Reading a nanobody interface on a YncE family protein

A phenylalanine sits on one strand of our target, a YncE family protein from Gammaproteobacteria, offering its aromatic ring to a binder. Nearby are several aliphatic side chains, a lysine and some partly polar loops.

The target sequence, possibly a single domain, is: MPIQLFVTPDSRTLVVANQGSREKPGNSVSVVDLEGFKVTKTVETGAGAHGVVIDREGRYAYVTNSFADSVSKVDVKAGKVVGTVPVSKNPNGINMTP

The starting nanobody is: QVQLVESGGGLVQPGGSLRLSCAASGSFFRIFGMGWYRQAPGEQRESVASMNFLGITRYADSVKGRFTISRDNAKNTVALQMNSLKPEDTAVYYCHAIIYGRSPPGEYWGQGTQVTVSS

The two are predicted to dock like this:
Amino acid sequence: MPIQLFVTPDSRTLVVANQGSREKPGNSVSVVDLEGFKVTKTVETGAGAHGVVIDREGRYAYVTNSFADSVSKVDVKAGKVVGTVPVSKNPNGINMTP
Amino acid sequence: QVQLVESGGGLVQPGGSLRLSCAASGSFFRIFGMGWYRQAPGEQRESVASMNFLGITRYADSVKGRFTISRDNAKNTVALQMNSLKPEDTAVYYCHAIIYGRSPPGEYWGQGTQVTVSS
């Protein structure tokens, strides 16, 4: 199973989608401290969490929720969703490059 | 079904060297990092050294310059070369890893291997 993930620009933090399976899709991302060597948070986003893109500053992760047709904006340091917007179904996902 | 298997502990004189090894076995999708913690009698478990999947290492201040972590990606192993050992390095050393198995990433621990630095 491919795992969708993105590393912050400073290489200190990993955000990984907990995709589950097609029968039991995941609905969260995990925030992994690559410097402190621990899993710090699991952040609920929406059904079918899949794509993850992090902005240039490493502040926000944008997570596609394929079964909820939405994108969650996650504050990486706080470990929480700070916004969610509906989106049209996009077969290519969302790539957010600042 | 993921297991971490450590080896290489033992008794050594001050100033000596030991090499610890840890291998991840079982079924998993990805290892995000591997490393070592230690716990001396009556003390809290503390981080010693780690290497994440990007190859970035971290060391506790007390071991910098004396300990070196390295990895063999083909065997999913990490090793800790411990030089210039001191009595305060005496502890049980535990392999620690962050692994994406069949579920969200989890932290996994080995059983521990004793290192004793004594005259």

Every structure here, and every gain, loss or lack of change, is a computed estimate rather than a measurement. Numbering runs sequentially along each chain, not by an antibody scheme.

That phenylalanine is the target's F37, and the nanobody meets it with S50, H96 and I98. Each mutant alters two nanobody residues in the current lead, initially the starting design, and replaces that lead only by scoring above it.

P105E with E107Q, both in CDR3, is predicted to be very damaging. In the lead, P105 rests on the target's V16 and S30, while E107 lies against K38 and hydrogen bonds to the V39 backbone. The mutant has no reliable pose, so its contacts are unknown. Trading a rigid ring for a charge beside valine may be costly.

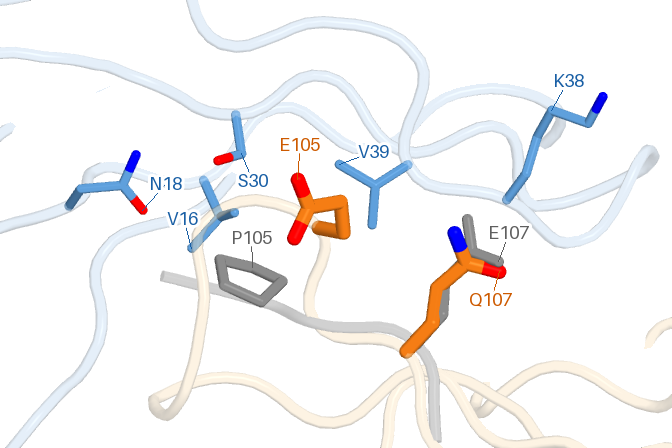
P105E and E107Q overlaid on the lead's pose near V16, S30, K38 and V39, with old side chains gray, new ones orange and target residues blue. Throughout, dashed lines are the polar contacts of just the one model drawn; the discussion ignores those that don't recur across predictions.

F32W in CDR1 plus N52Q in CDR2 scores far below the lead. F32 normally covers the target's L5, L14 and V16, and N52 hydrogen bonds to its L34 backbone. Both replacements are larger, so crowding could explain why no convincing complex emerges.

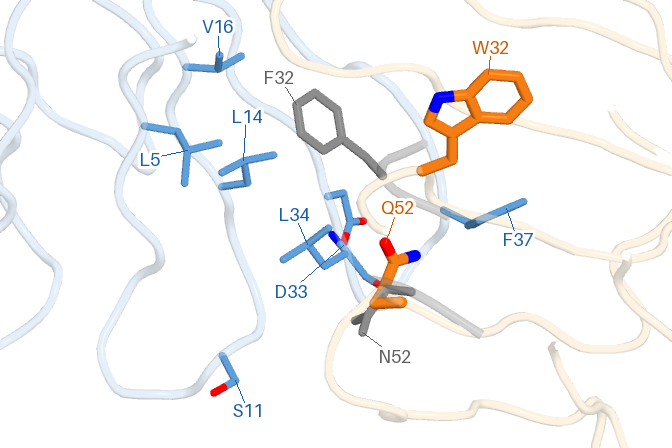
F32W and N52Q overlaid on the lead's pose near target L5, L14, V16 and L34.

Combining S50K in CDR2 with Y100H in CDR3 is predicted to be highly damaging. The mutations put a long, charged chain where serine meets the target's F37, and a smaller, more polar ring where tyrosine meets I3 and V16. Either could weaken nonpolar packing, though the pose is too uncertain to tell.

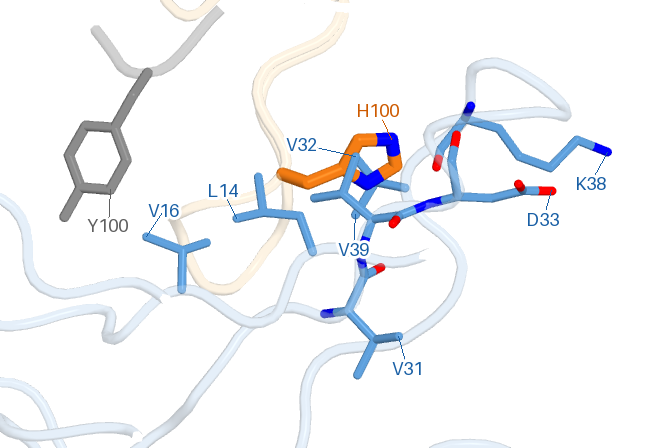
Y100H overlaid on the lead's pose, with target L14, V16 and V32.

The mutant carrying F29G in CDR1 and P105R also scores far below the lead, with no dependable placement. Glycine removes the ring that touches the target's M1 and I3, and arginine brings bulk and charge to proline's spot beside V16.

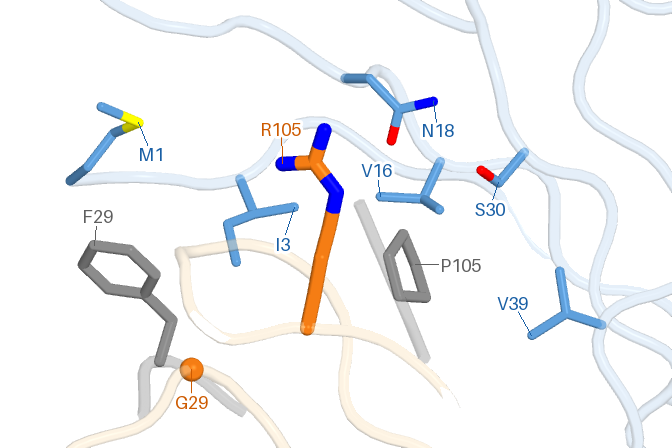
F29G and P105R overlaid on the lead's pose near target M1, I3, V16 and S30.

For F53Y in CDR2 with H96Y in CDR3, the prediction is heavy damage. F53 sits among the target's V7, L14 and L34, where an added hydroxyl might lack a partner, and tyrosine may be too big for histidine's place against F37. No trustworthy pose tests either idea.

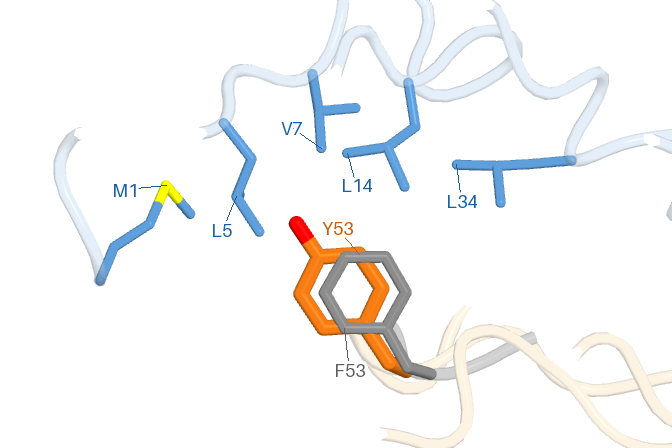
F53Y with target V7, L14 and L34.

S50D paired with Y100F scores far below the lead and cannot be placed with confidence. Phenylalanine retains the kind of ring that meets the target's I3 and V16, but aspartate is a second charged replacement beside F37. That charge is a plausible culprit, although the lost tyrosine hydroxyl may matter too.

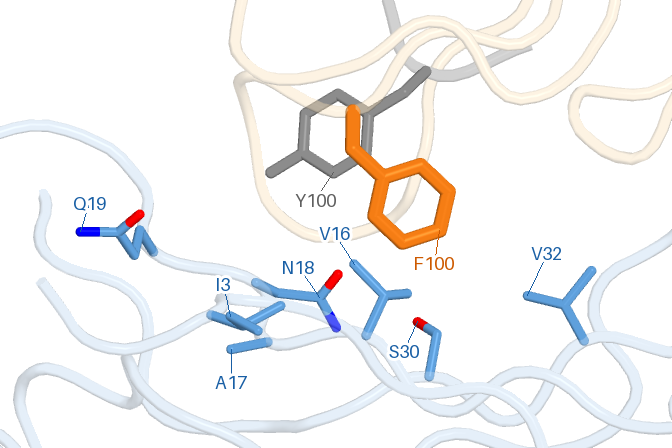
Y100F with target I3, V16, N18 and Q19.

F53W and E107A together are predicted to be severely damaging, leaving the pose unresolved. Tryptophan may overfill the space by the target's V7, L14 and L34, while alanine gives up glutamate's reach and its charge near K38.

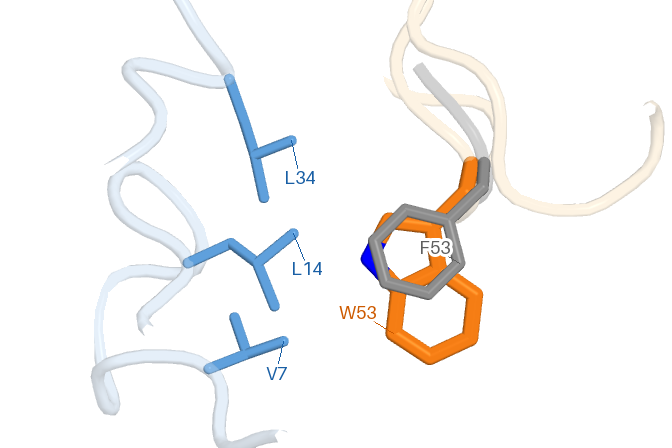
F53W overlaid on the lead's pose beside target V7, L14 and L34.

With F32K and N52L, the design scores far below the lead and has no credible docking. Lysine seems a poor match for the target's oily L5, L14 and V16, and leucine's side chain cannot hydrogen bond to the L34 backbone as asparagine's can.

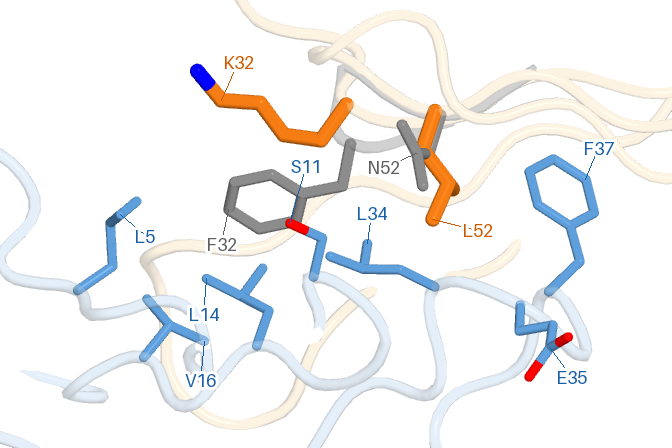
F32K and N52L overlaid on the lead's pose near target L5, L14, V16 and L34.

S103G with P104E, neighbors in CDR3, is predicted to be advantageous. S103 has no stable contact beforehand, and P104 leans on the target's N18. Afterward, G103 only grazes N18, and E104 brushes N18, S30 and T42. The gains appear elsewhere: H96 hydrogen bonds to the target's F37 backbone, Y100 hydrogen bonds to N18, and E107 packs against V39. A more flexible loop may let these residues settle. Both mutations enter the current lead.

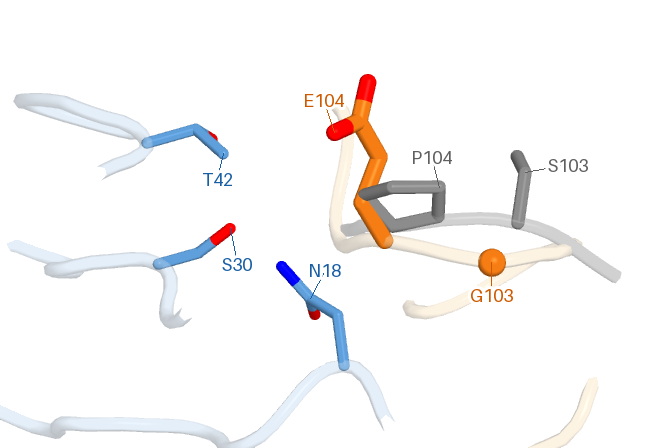
S103G and P104E with target N18, S30 and T42.

G33S in CDR1 plus E107L scores far below this new lead. Serine makes fuller contact with the target's F37 than glycine does, but leucine loses glutamate's packing on K38 and its bond to the V39 backbone. Y100 and G103 find backbone partners at the target's A17, Q19 and G20, while the newly gained H96 and Y100 hydrogen bonds vanish. Extra contact with F37 apparently cannot offset the losses.

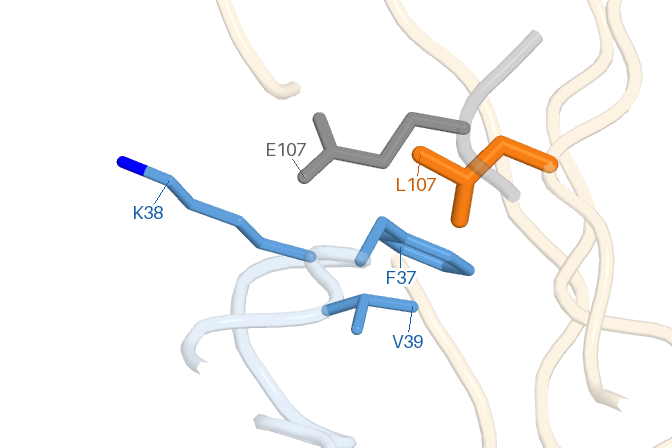
E107L with target F37, K38 and V39.

F29G combined with F32S is predicted to be very damaging. It strips CDR1 of the rings covering the target's I3, L5, L14 and V16, which probably explains the lack of a reliable pose.

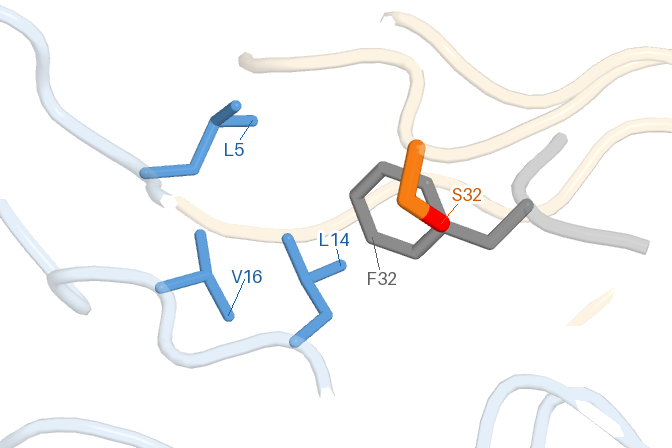
F32S with target L5, L14 and V16.

N52D alongside G106N in CDR3 scores far below the lead, with no settled placement. The original residues only skim the target's L34 and V39, respectively, so lost contacts explain little. The new charge or the loss of glycine's flexibility might be responsible.

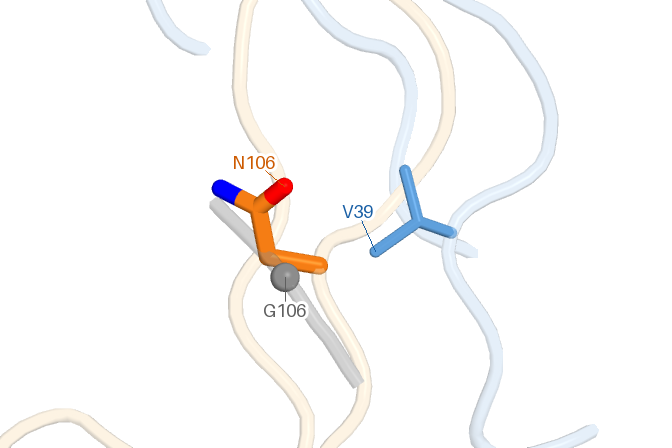
G106N overlaid on the lead's pose beside target V39.

Y100V with P105Q is predicted to do major damage, and the pose becomes uncertain. Valine lacks the reach and hydroxyl with which Y100 covers the target's I3 and V16 and bonds to N18. Glutamine replaces the compact proline now resting on S30 and V32.

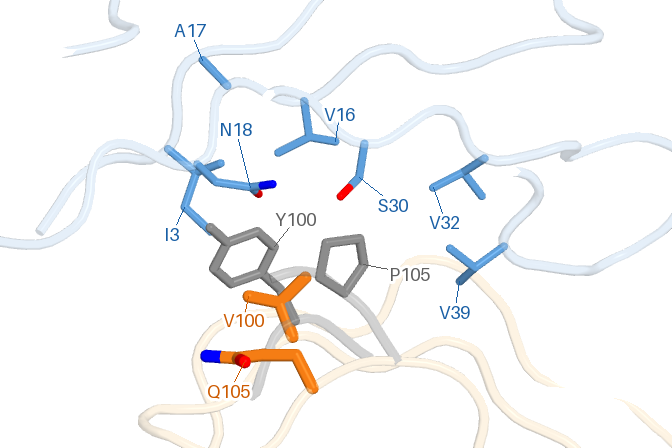
Y100V and P105Q overlaid on the lead's pose near target I3, V16, N18, S30 and V32.

L54Y in CDR2 plus G103L scores far below the lead. Tyrosine keeps leucine's contact with the target's V7, and L103 adds packing on G20 and a backbone hydrogen bond with Q19. However, the nanobody's Y37, F53 and E107 lose contact with the target's F37, V7 and V39, respectively. The added bulk may shift the binder away from its established packing.

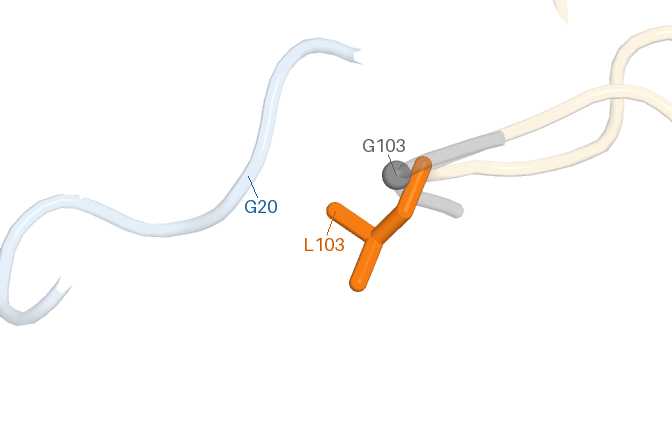
G103L beside target G20.

Pairing G33H with L54Y is predicted to be strongly damaging. Large rings replace a glycine that just reaches the target's F37 and a leucine against V7. Crowding is plausible, but there is no dependable pose to confirm it.

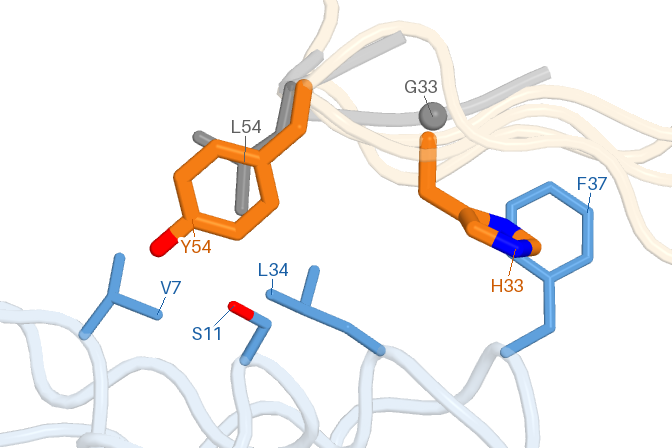
G33H and L54Y overlaid on the lead's pose near target V7 and F37.

Y100D with E104Q scores far below the lead and yields no convincing complex. E104 makes only glancing contacts, so suspicion falls more on replacing the ring over the target's I3 and V16 with a short, charged side chain.

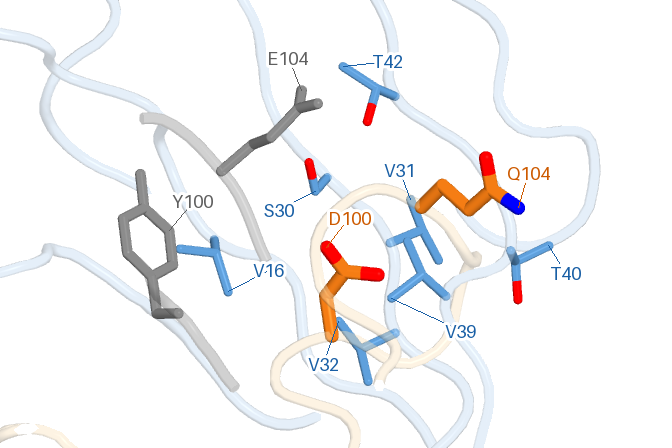
Y100D and E104Q overlaid on the lead's pose near target V16, S30 and T42.

The prediction for F53P with G103L is severe damage, with the placement unresolved. Proline removes the ring that meets the target's V7, L14 and L34, and both mutations restrict the shapes their loops can adopt.

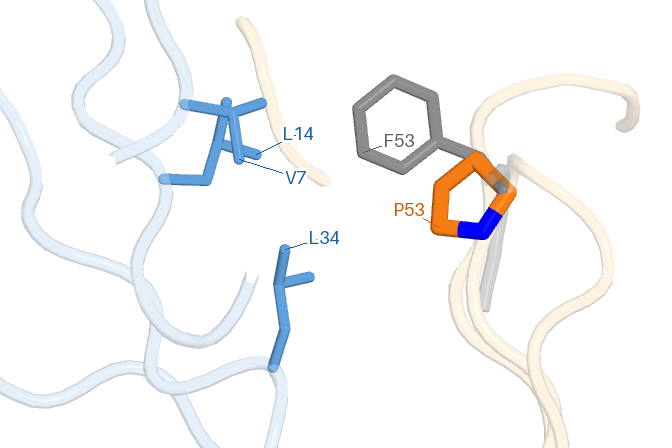
F53P overlaid on the lead's pose beside target V7, L14 and L34.

I98L with G101S, both in CDR3, scores far above the lead. Leucine keeps isoleucine's contacts with the target's V32 and F37 but leaves K38, while position 101 has no stable contact before or after. The nanobody's R30, N52 and L54 gain packing on the target's I3, F37 and S11, respectively. Meanwhile, its Y37 leaves F37, F53 leaves L14, and H96 loses its backbone bond. Leucine's different branching may seat the binder better, but the contacts do not clearly explain so large a gain, and serine could contribute. Both mutations join the current lead.

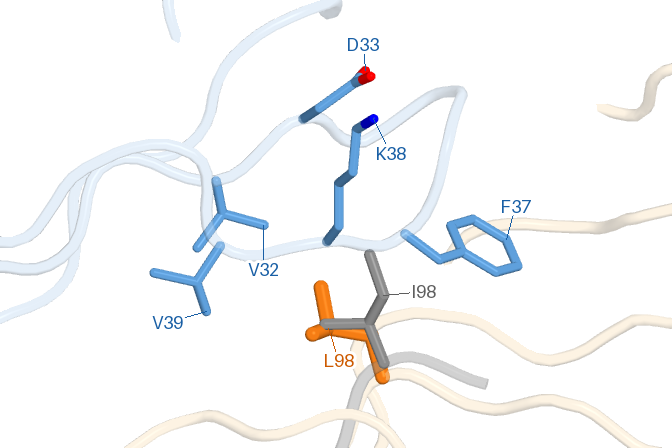
I98L with target V32, F37 and K38.

R58N in CDR2 plus L98M is predicted to be very damaging. Asparagine still touches the target's E35 but loses arginine's salt bridge to it. Methionine keeps F37 and trades V32 for K38, while the nanobody's R30 and Y100 lose packing on I3 and Q19. Both the lost charge pair and the altered hydrophobic fit could matter.

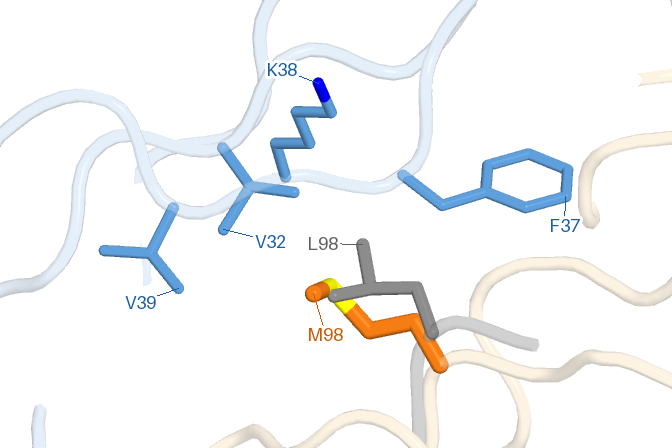
L98M with target V32, F37 and K38.

The best design overall carries I98L, G101S, S103G and P104E. It scores far above the start, with a confidently predicted interface.

Its sequence is: QVQLVESGGGLVQPGGSLRLSCAASGSFFRIFGMGWYRQAPGEQRESVASMNFLGITRYADSVKGRFTISRDNAKNTVALQMNSLKPEDTAVYYCHALIYSRGEPGEYWGQGTQVTVSS

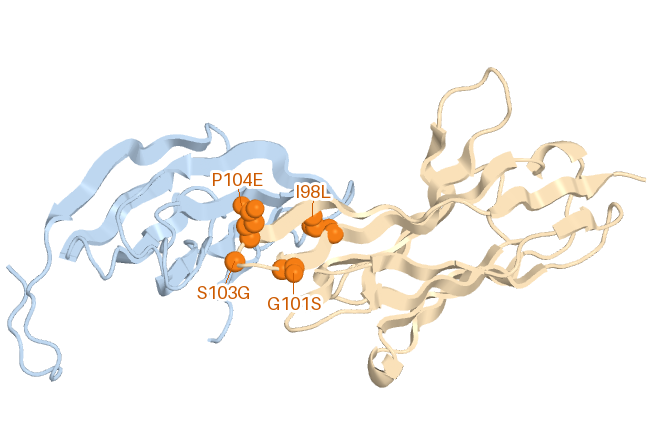
The final complex, with the target pale blue, the nanobody pale orange and side chains that differ from the start as orange spheres.

So what does this target want? Since the mutations come in pairs, individual preferences remain inferences. The predictions favor a closely fitted hydrophobic center: binder F32 on target L5, L14 and V16, F53 on V7 and L34, and L98 on V32 and F37. The binder's S50, N52 and H96 surround F37 with modestly sized polar side chains, while Y100 lays its ring on I3 and V16 and hydrogen bonds to the A17 and Q19 backbone.

Around that center, they favor arginine at binder position 58 for the salt bridge to target E35, glutamate at 107 beside K38, and proline at 105 against V16, S30 and V39. Glycine at 103 suits a close backbone pairing with target Q19 and G20. They argue against charges on the hydrophobic contacts, against enlarging or removing the rings at binder positions 32 and 53, and against extra bulk at 33, 54 or 103. The predicted gains come from modest changes in CDR3 that leave the aromatic residues in place.